Designing a nanobody against a DUF1828 protein

The target is a protein containing a DUF1828 domain. Its binding site spans strand residues such as W48, E50 and E98, a helix bearing R63, F66 and K67, and loops containing P70, E72, D95 and H96.

Target sequence: MKKDEIELLGQAIGNYVAKSTKTIWVDKKTMQIATMMIDAYGDTVYVWVEEDGDHCRVSDGGRILFKLDPNEEDHELNETAEEIAVGSGYEFDEDHFEIYVDVDQQNLAQAVMKLAQLQVAISYLG

Starting nanobody: QVQLVESGGGLVQAEGSLRLSCLVSGDVSDIAAMGWYRQAPGKQREFVARIIRYDYIEYADSVRGRFTISKDNSKKTLYLQMGSLQPEDTAVYYCRLRTRDAYWGQGTQVTVSS

Numbering runs sequentially along each chain, without an antibody scheme, and mutations are always in the binder. All structures and binding effects are model predictions, so experiments might show something different.

Step 1. What happens with Y to Q at position 54 and Y to V at position 56, both in CDR2?
Result: The design ranks far lower, and the model cannot place it reliably. The original rings lie against target W48, with Y54 hydrogen-bonding to target E50 and Y56 to target R63. Removing both probably costs an important anchor.

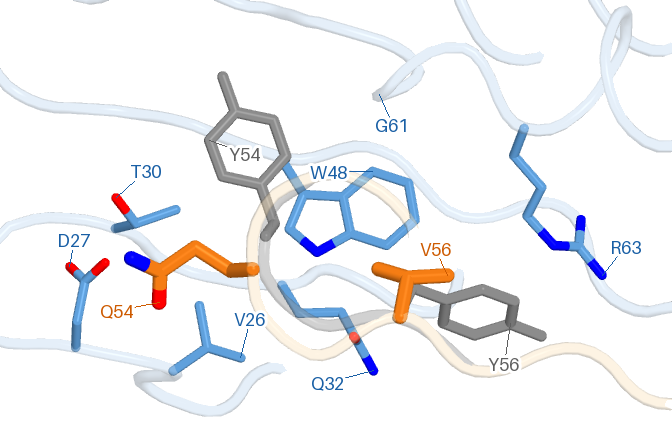
Y to Q at 54 and Y to V at 56, overlaid on the earlier pose near target W48 and R63, with old side chains gray, new ones orange and target residues blue. These views use one predicted model apiece and draw its polar contacts as dashes; some don't hold up in repeat predictions, and the text doesn't count them.

Step 2. How about D to T at position 30 in CDR1, with R to Y at position 98 in CDR3?
Result: Computed binding goes down. Position 30 loses its hold on target H96. Tyrosine reaches target F66, but gives up arginine's salt bridge to target E72 and hydrogen bonds to the backbone of E94 and D95. Either loss could matter.

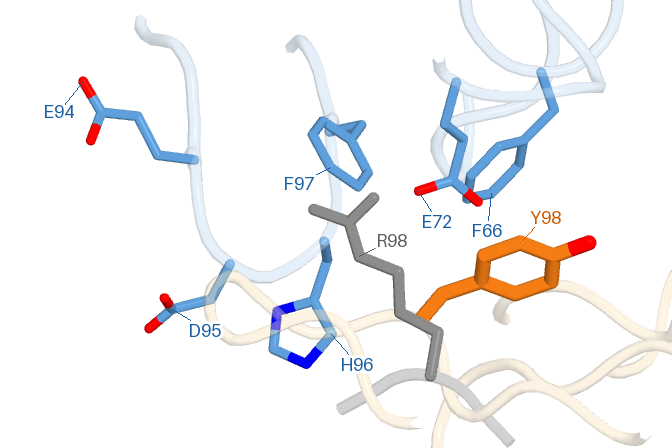
R to Y at 98, with target F66, E72, E94 and D95.

Step 3. Does it matter if we change R to K at both position 53 in CDR2 and position 100 in CDR3?
Result: The pair is predicted to be beneficial and carries forward. K53 keeps the salt bridge to target E98 but drops the one to E50, while K100 meets target D95 as arginine did. These contacts do not explain the gain.

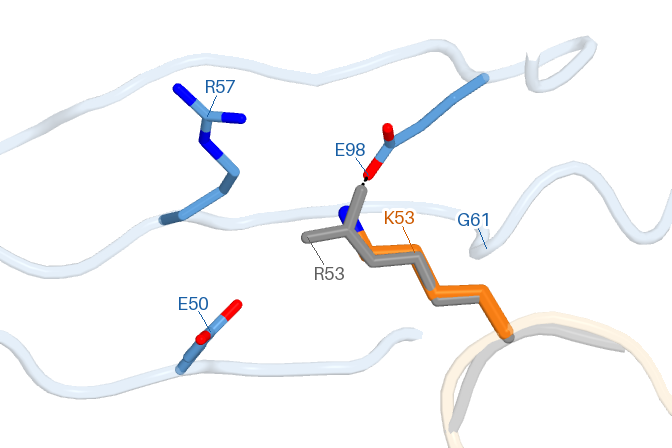
R to K at 53, with target E50, R57, G61 and E98.

Step 4. What follows from A to S at position 32 in CDR1 and K to R at position 100?
Result: This ranks lower than the best design so far. Serine stays against target H96 and adds a hydrogen bond to the D95 backbone, which may not repay the cost of shielding a hydroxyl from water. Arginine still meets D95, and neither mutation is isolated.

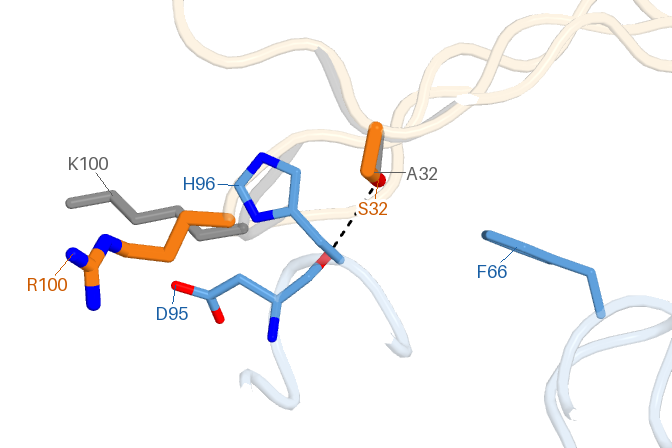
A to S at 32 and K to R at 100, with target F66, D95 and H96.

Step 5. Suppose we change Y to I at both positions 54 and 56?
Result: Computed binding falls sharply, and no dependable pose emerges. Isoleucine is hydrophobic, but it lacks the hydroxyls and flat faces the tyrosines offer around target W48. Hydrophobicity alone seems insufficient.

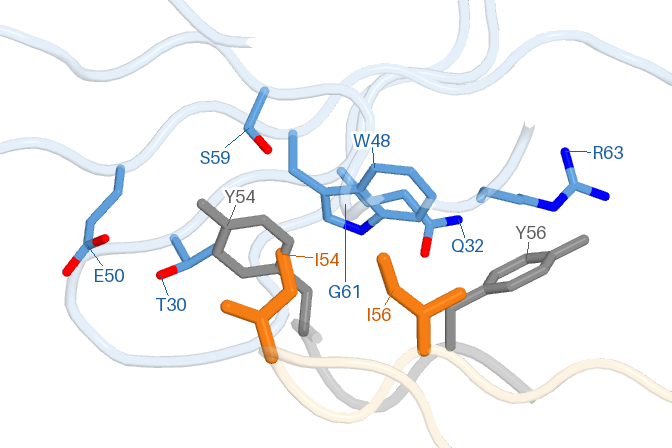
Y to I at 54 and 56, with target W48, E50 and R63.

Step 6. What about A to V at position 32 and R to Q at position 96 in CDR3?
Result: The predicted effect is deleterious. Valine adds contact with target F66, but neutral glutamine cannot keep the salt bridge to target E72. Binder D30 and R98 also lose backbone hydrogen bonds, so crowding and lost charge are both plausible causes.

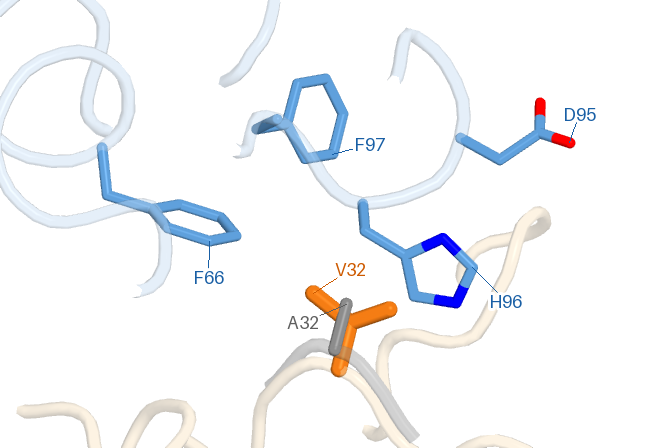
A to V at 32, with target F66, D95 and H96.

Step 7. How does the binder respond to D to L at position 30 and R to G at position 98?
Result: It ranks lower. Leucine loses aspartate's hydrogen bonds to target H96. Glycine has no side chain to bridge to target E72 or reach the E94 and D95 backbone. New contacts from binder F47 and T99 apparently fail to compensate.

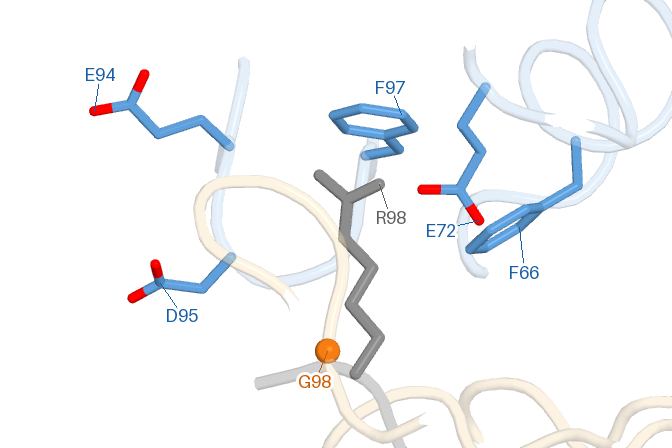
R to G at 98, with target F66, E72, E94 and F97.

Step 8. What comes of Y to N at position 54 with K to R at position 100?
Result: Computed binding drops steeply. Tyrosine spans target T30, W48, S59 and G61 and bonds to E50, whereas the short asparagine reaches only W48. R100 gains a salt bridge to target D95, making the missing ring the likelier cause.

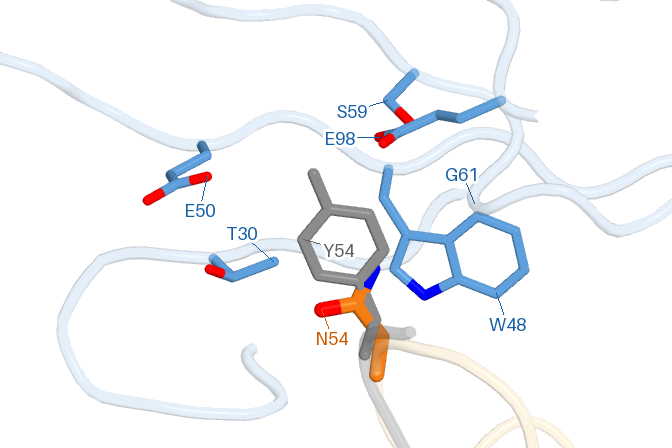
Y to N at 54, with target T30, W48, E50 and G61.

Step 9. What if I to L at position 52 in CDR2 accompanies R to Y at position 98?
Result: The combination is predicted to be strongly deleterious. Leucine retains contact with target R63 and F66. Tyrosine touches target F66 and E72 but loses arginine's salt bridge and backbone hydrogen bonds, suggesting that bulk cannot replace charge beside this acidic loop.

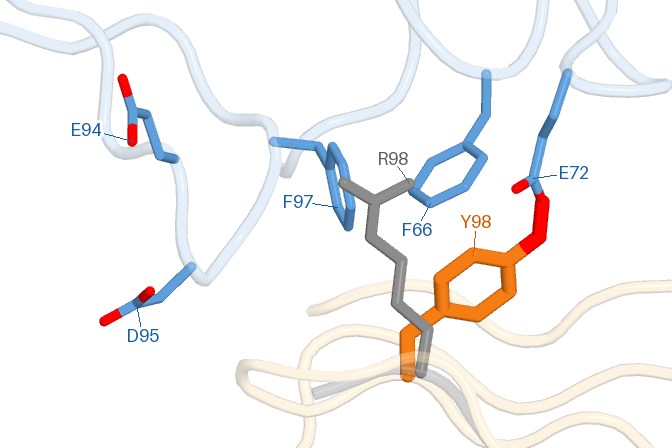
R to Y at 98, with target F66, E72, E94 and D95.

Step 10. And I to L at position 52 with I to P at position 57, also in CDR2?
Result: The variant ranks lower. Leucine meets the same target residues, R63 and F66, and position 57 stays off the interface. Altered branching or a stiffer backbone may shift the binder, since its R98 loses contact with target F66 and a hydrogen bond to E94.

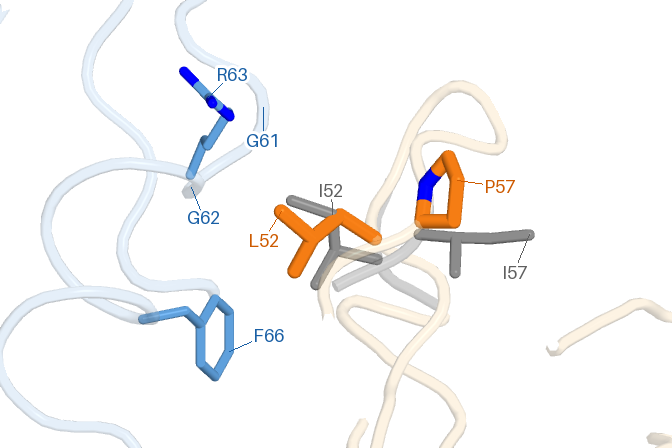
I to L at 52 and I to P at 57, with target G61, R63 and F66.

Step 11. What does T to S at position 99 in CDR3 do alone?
Result: It is predicted to be neutral and is not kept. Both residues only graze target D95, so the removed methyl group probably contributes little.

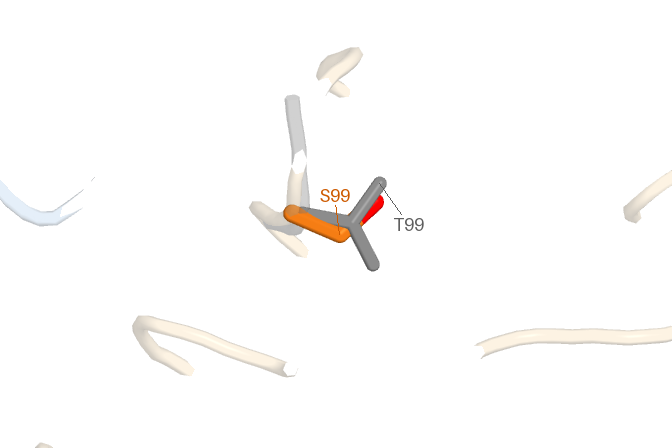
T to S at 99, with no target residue close enough to draw.

Step 12. How does Y to W at position 56 fare?
Result: Computed binding is essentially unchanged, and tyrosine stays. Tryptophan keeps contact with target Y46, W48 and R63 and adds Q32, but loses the hydrogen bond to R63. Binder R98 also loses its backbone bonds. Extra aromatic surface may offset these losses.

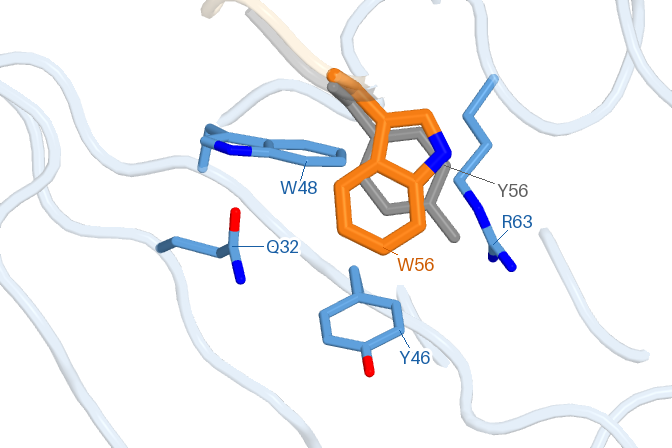
Y to W at 56, with target Q32, Y46, W48 and R63.

Step 13. What is the effect of E to L at position 58 in CDR2?
Result: Computed binding goes up, giving a new best design so far. Glutamate, without its salt bridge to target R63 since step 3, only brushes the helix. Leucine settles against target F66 and K67. A nonpolar side chain likely suits the phenyl ring and lysine's hydrocarbon stem.

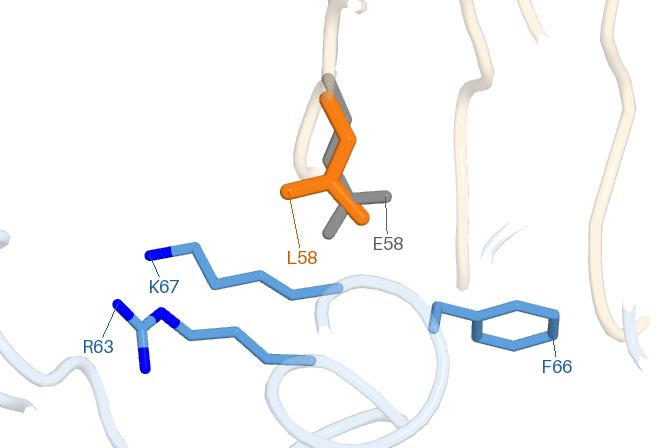
E to L at 58, with target R63, F66 and K67.

Step 14. Where do D to E at position 30 and Y to Q at position 54 take us?
Result: The design ranks much lower. The longer acid loses the hydrogen bonds to target H96. Of tyrosine's partners, glutamine keeps only target W48, and neighboring binder K53 loses its packing. This again suggests that position 54 needs a ring.

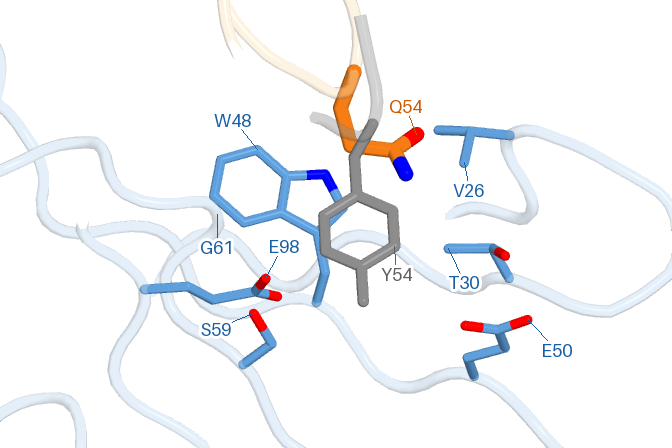
Y to Q at 54, with target T30, W48, E50 and G61.

Step 15. What about S to T at position 29 in CDR1 with Y to F at position 54?
Result: The design ranks about level, and neither mutation is kept. Position 29 has no lasting contact either way. Phenylalanine loses the hydrogen bond to target E50 but covers the same patch, so the hydroxyl appears dispensable.

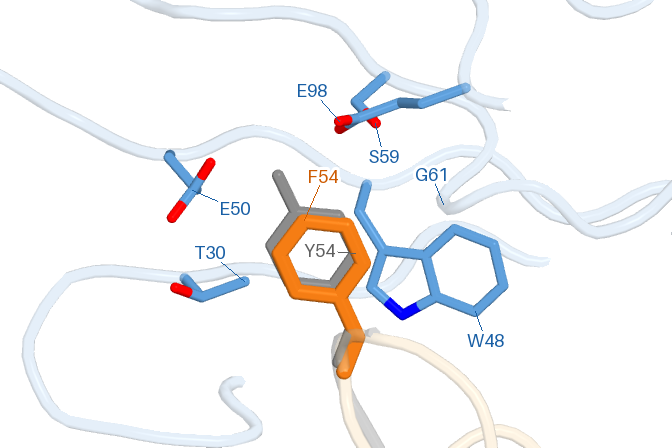
Y to F at 54, with target T30, W48, E50 and S59.

Step 16. What if R to N at position 50 in CDR2 is paired with Y to F at position 54?
Result: This ranks higher, and both mutations carry forward. Phenylalanine again covers the patch around target W48. Asparagine largely withdraws from target F66 and P70 and gives up a salt bridge to E72, while binder A32 gains contact with F66. Step 15 hints that position 50 supplies the gain, perhaps by relieving crowding, but it is never tested alone.

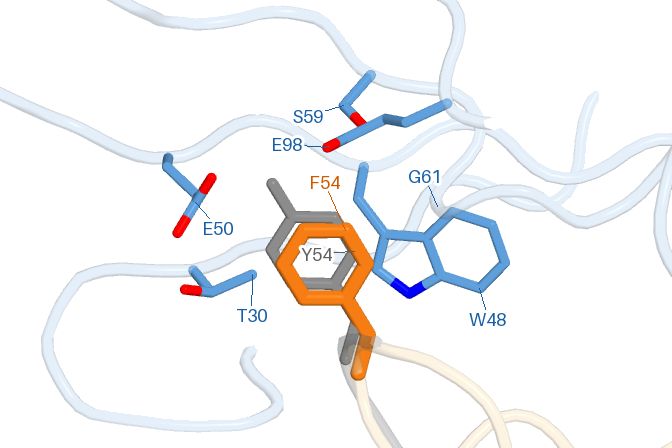
Y to F at 54, with target W48, E50, S59 and G61.

Step 17. How does A to R at position 32 play out?
Result: The mutation is predicted to be highly deleterious. Arginine bonds to the backbone of target D95 but abandons F66. Binder R98 loses its backbone hydrogen bonds, and binder K100 leaves D95. The long side chain probably displaces CDR3 from that loop.

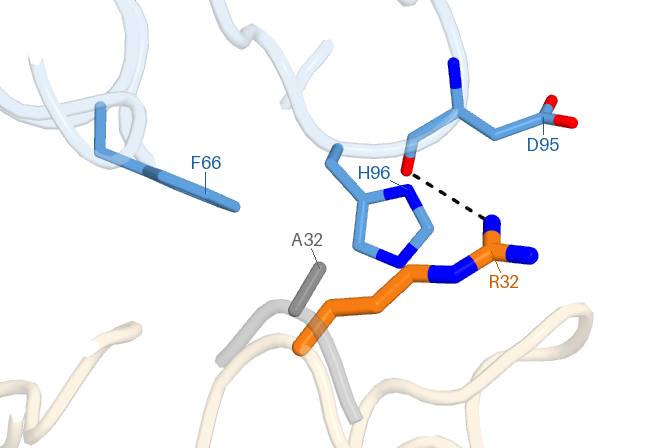
A to R at 32, with target F66, D95 and H96.

Step 18. What do K to R at position 53 and Y to E at position 56 bring?
Result: Computed binding declines. Both form new salt bridges, arginine to target E50 and glutamate to target R63, but position 56 loses its ring and its contact with target Y46. Exposed charge pairs may be worth less than aromatic packing.

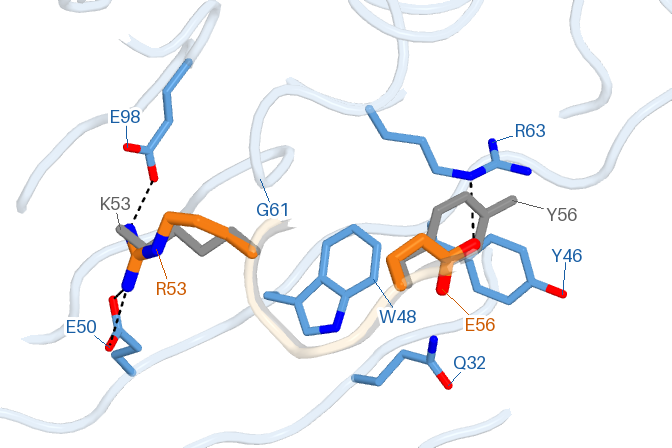
K to R at 53 and Y to E at 56, with target Y46, W48, E50 and R63.

Step 19. What happens with A to I at position 33 in CDR1 and L to W at position 58?
Result: The variant ranks far lower. Both larger residues leave target F66, isoleucine for H96 and tryptophan for P70 while keeping K67. Binder A32 loses its contacts too, suggesting too much bulk around F66.

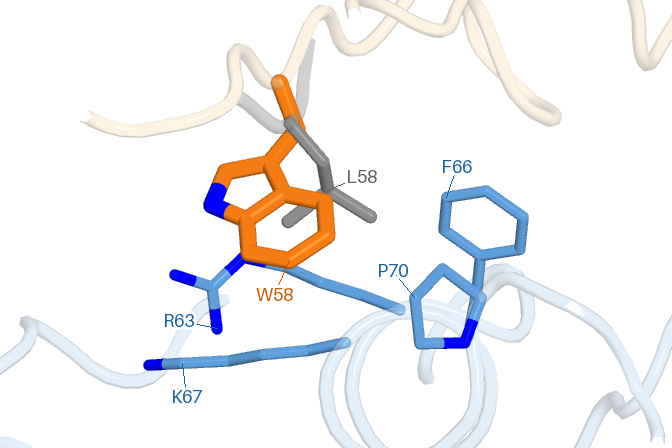
L to W at 58, with target R63, F66, K67 and P70.

The best design overall comes from step 16. It ranks far higher than the start, has a confidently predicted interface, and carries N50, K53, F54, L58 and K100.

Final nanobody: QVQLVESGGGLVQAEGSLRLSCLVSGDVSDIAAMGWYRQAPGKQREFVANIIKFDYILYADSVRGRFTISKDNSKKTLYLQMGSLQPEDTAVYYCRLRTKDAYWGQGTQVTVSS

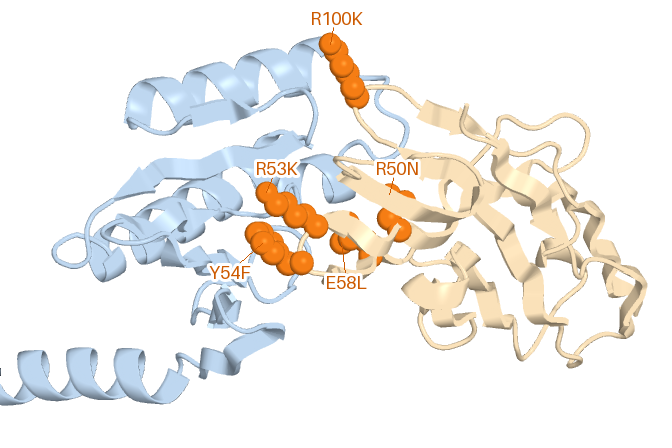
The final complex, with the target pale blue, the binder pale orange and side chains differing from the start as orange spheres.

What does this target want from a binder? The predictions favor aromatic rings around target W48: F or Y at binder position 54, and Y or W at 56. Around target F66, they favor small alanines at binder positions 32 and 33, isoleucine at 52 and leucine at 58. Binder framework residues Y37 and F47 hold target P70.

The acidic patches appear to suit positive side chains: binder K53 for target E98, binder R96 and R98 for target E72, and binder K100 beside target D95. Binder R98 also grips the backbone of target E94 and D95, while position 50 needs no charge. The predictions argue against removing the CDR2 rings, replacing the CDR3 arginines at 96 and 98, or crowding F66. An added hydrogen bond or salt bridge does not by itself promise better computed binding.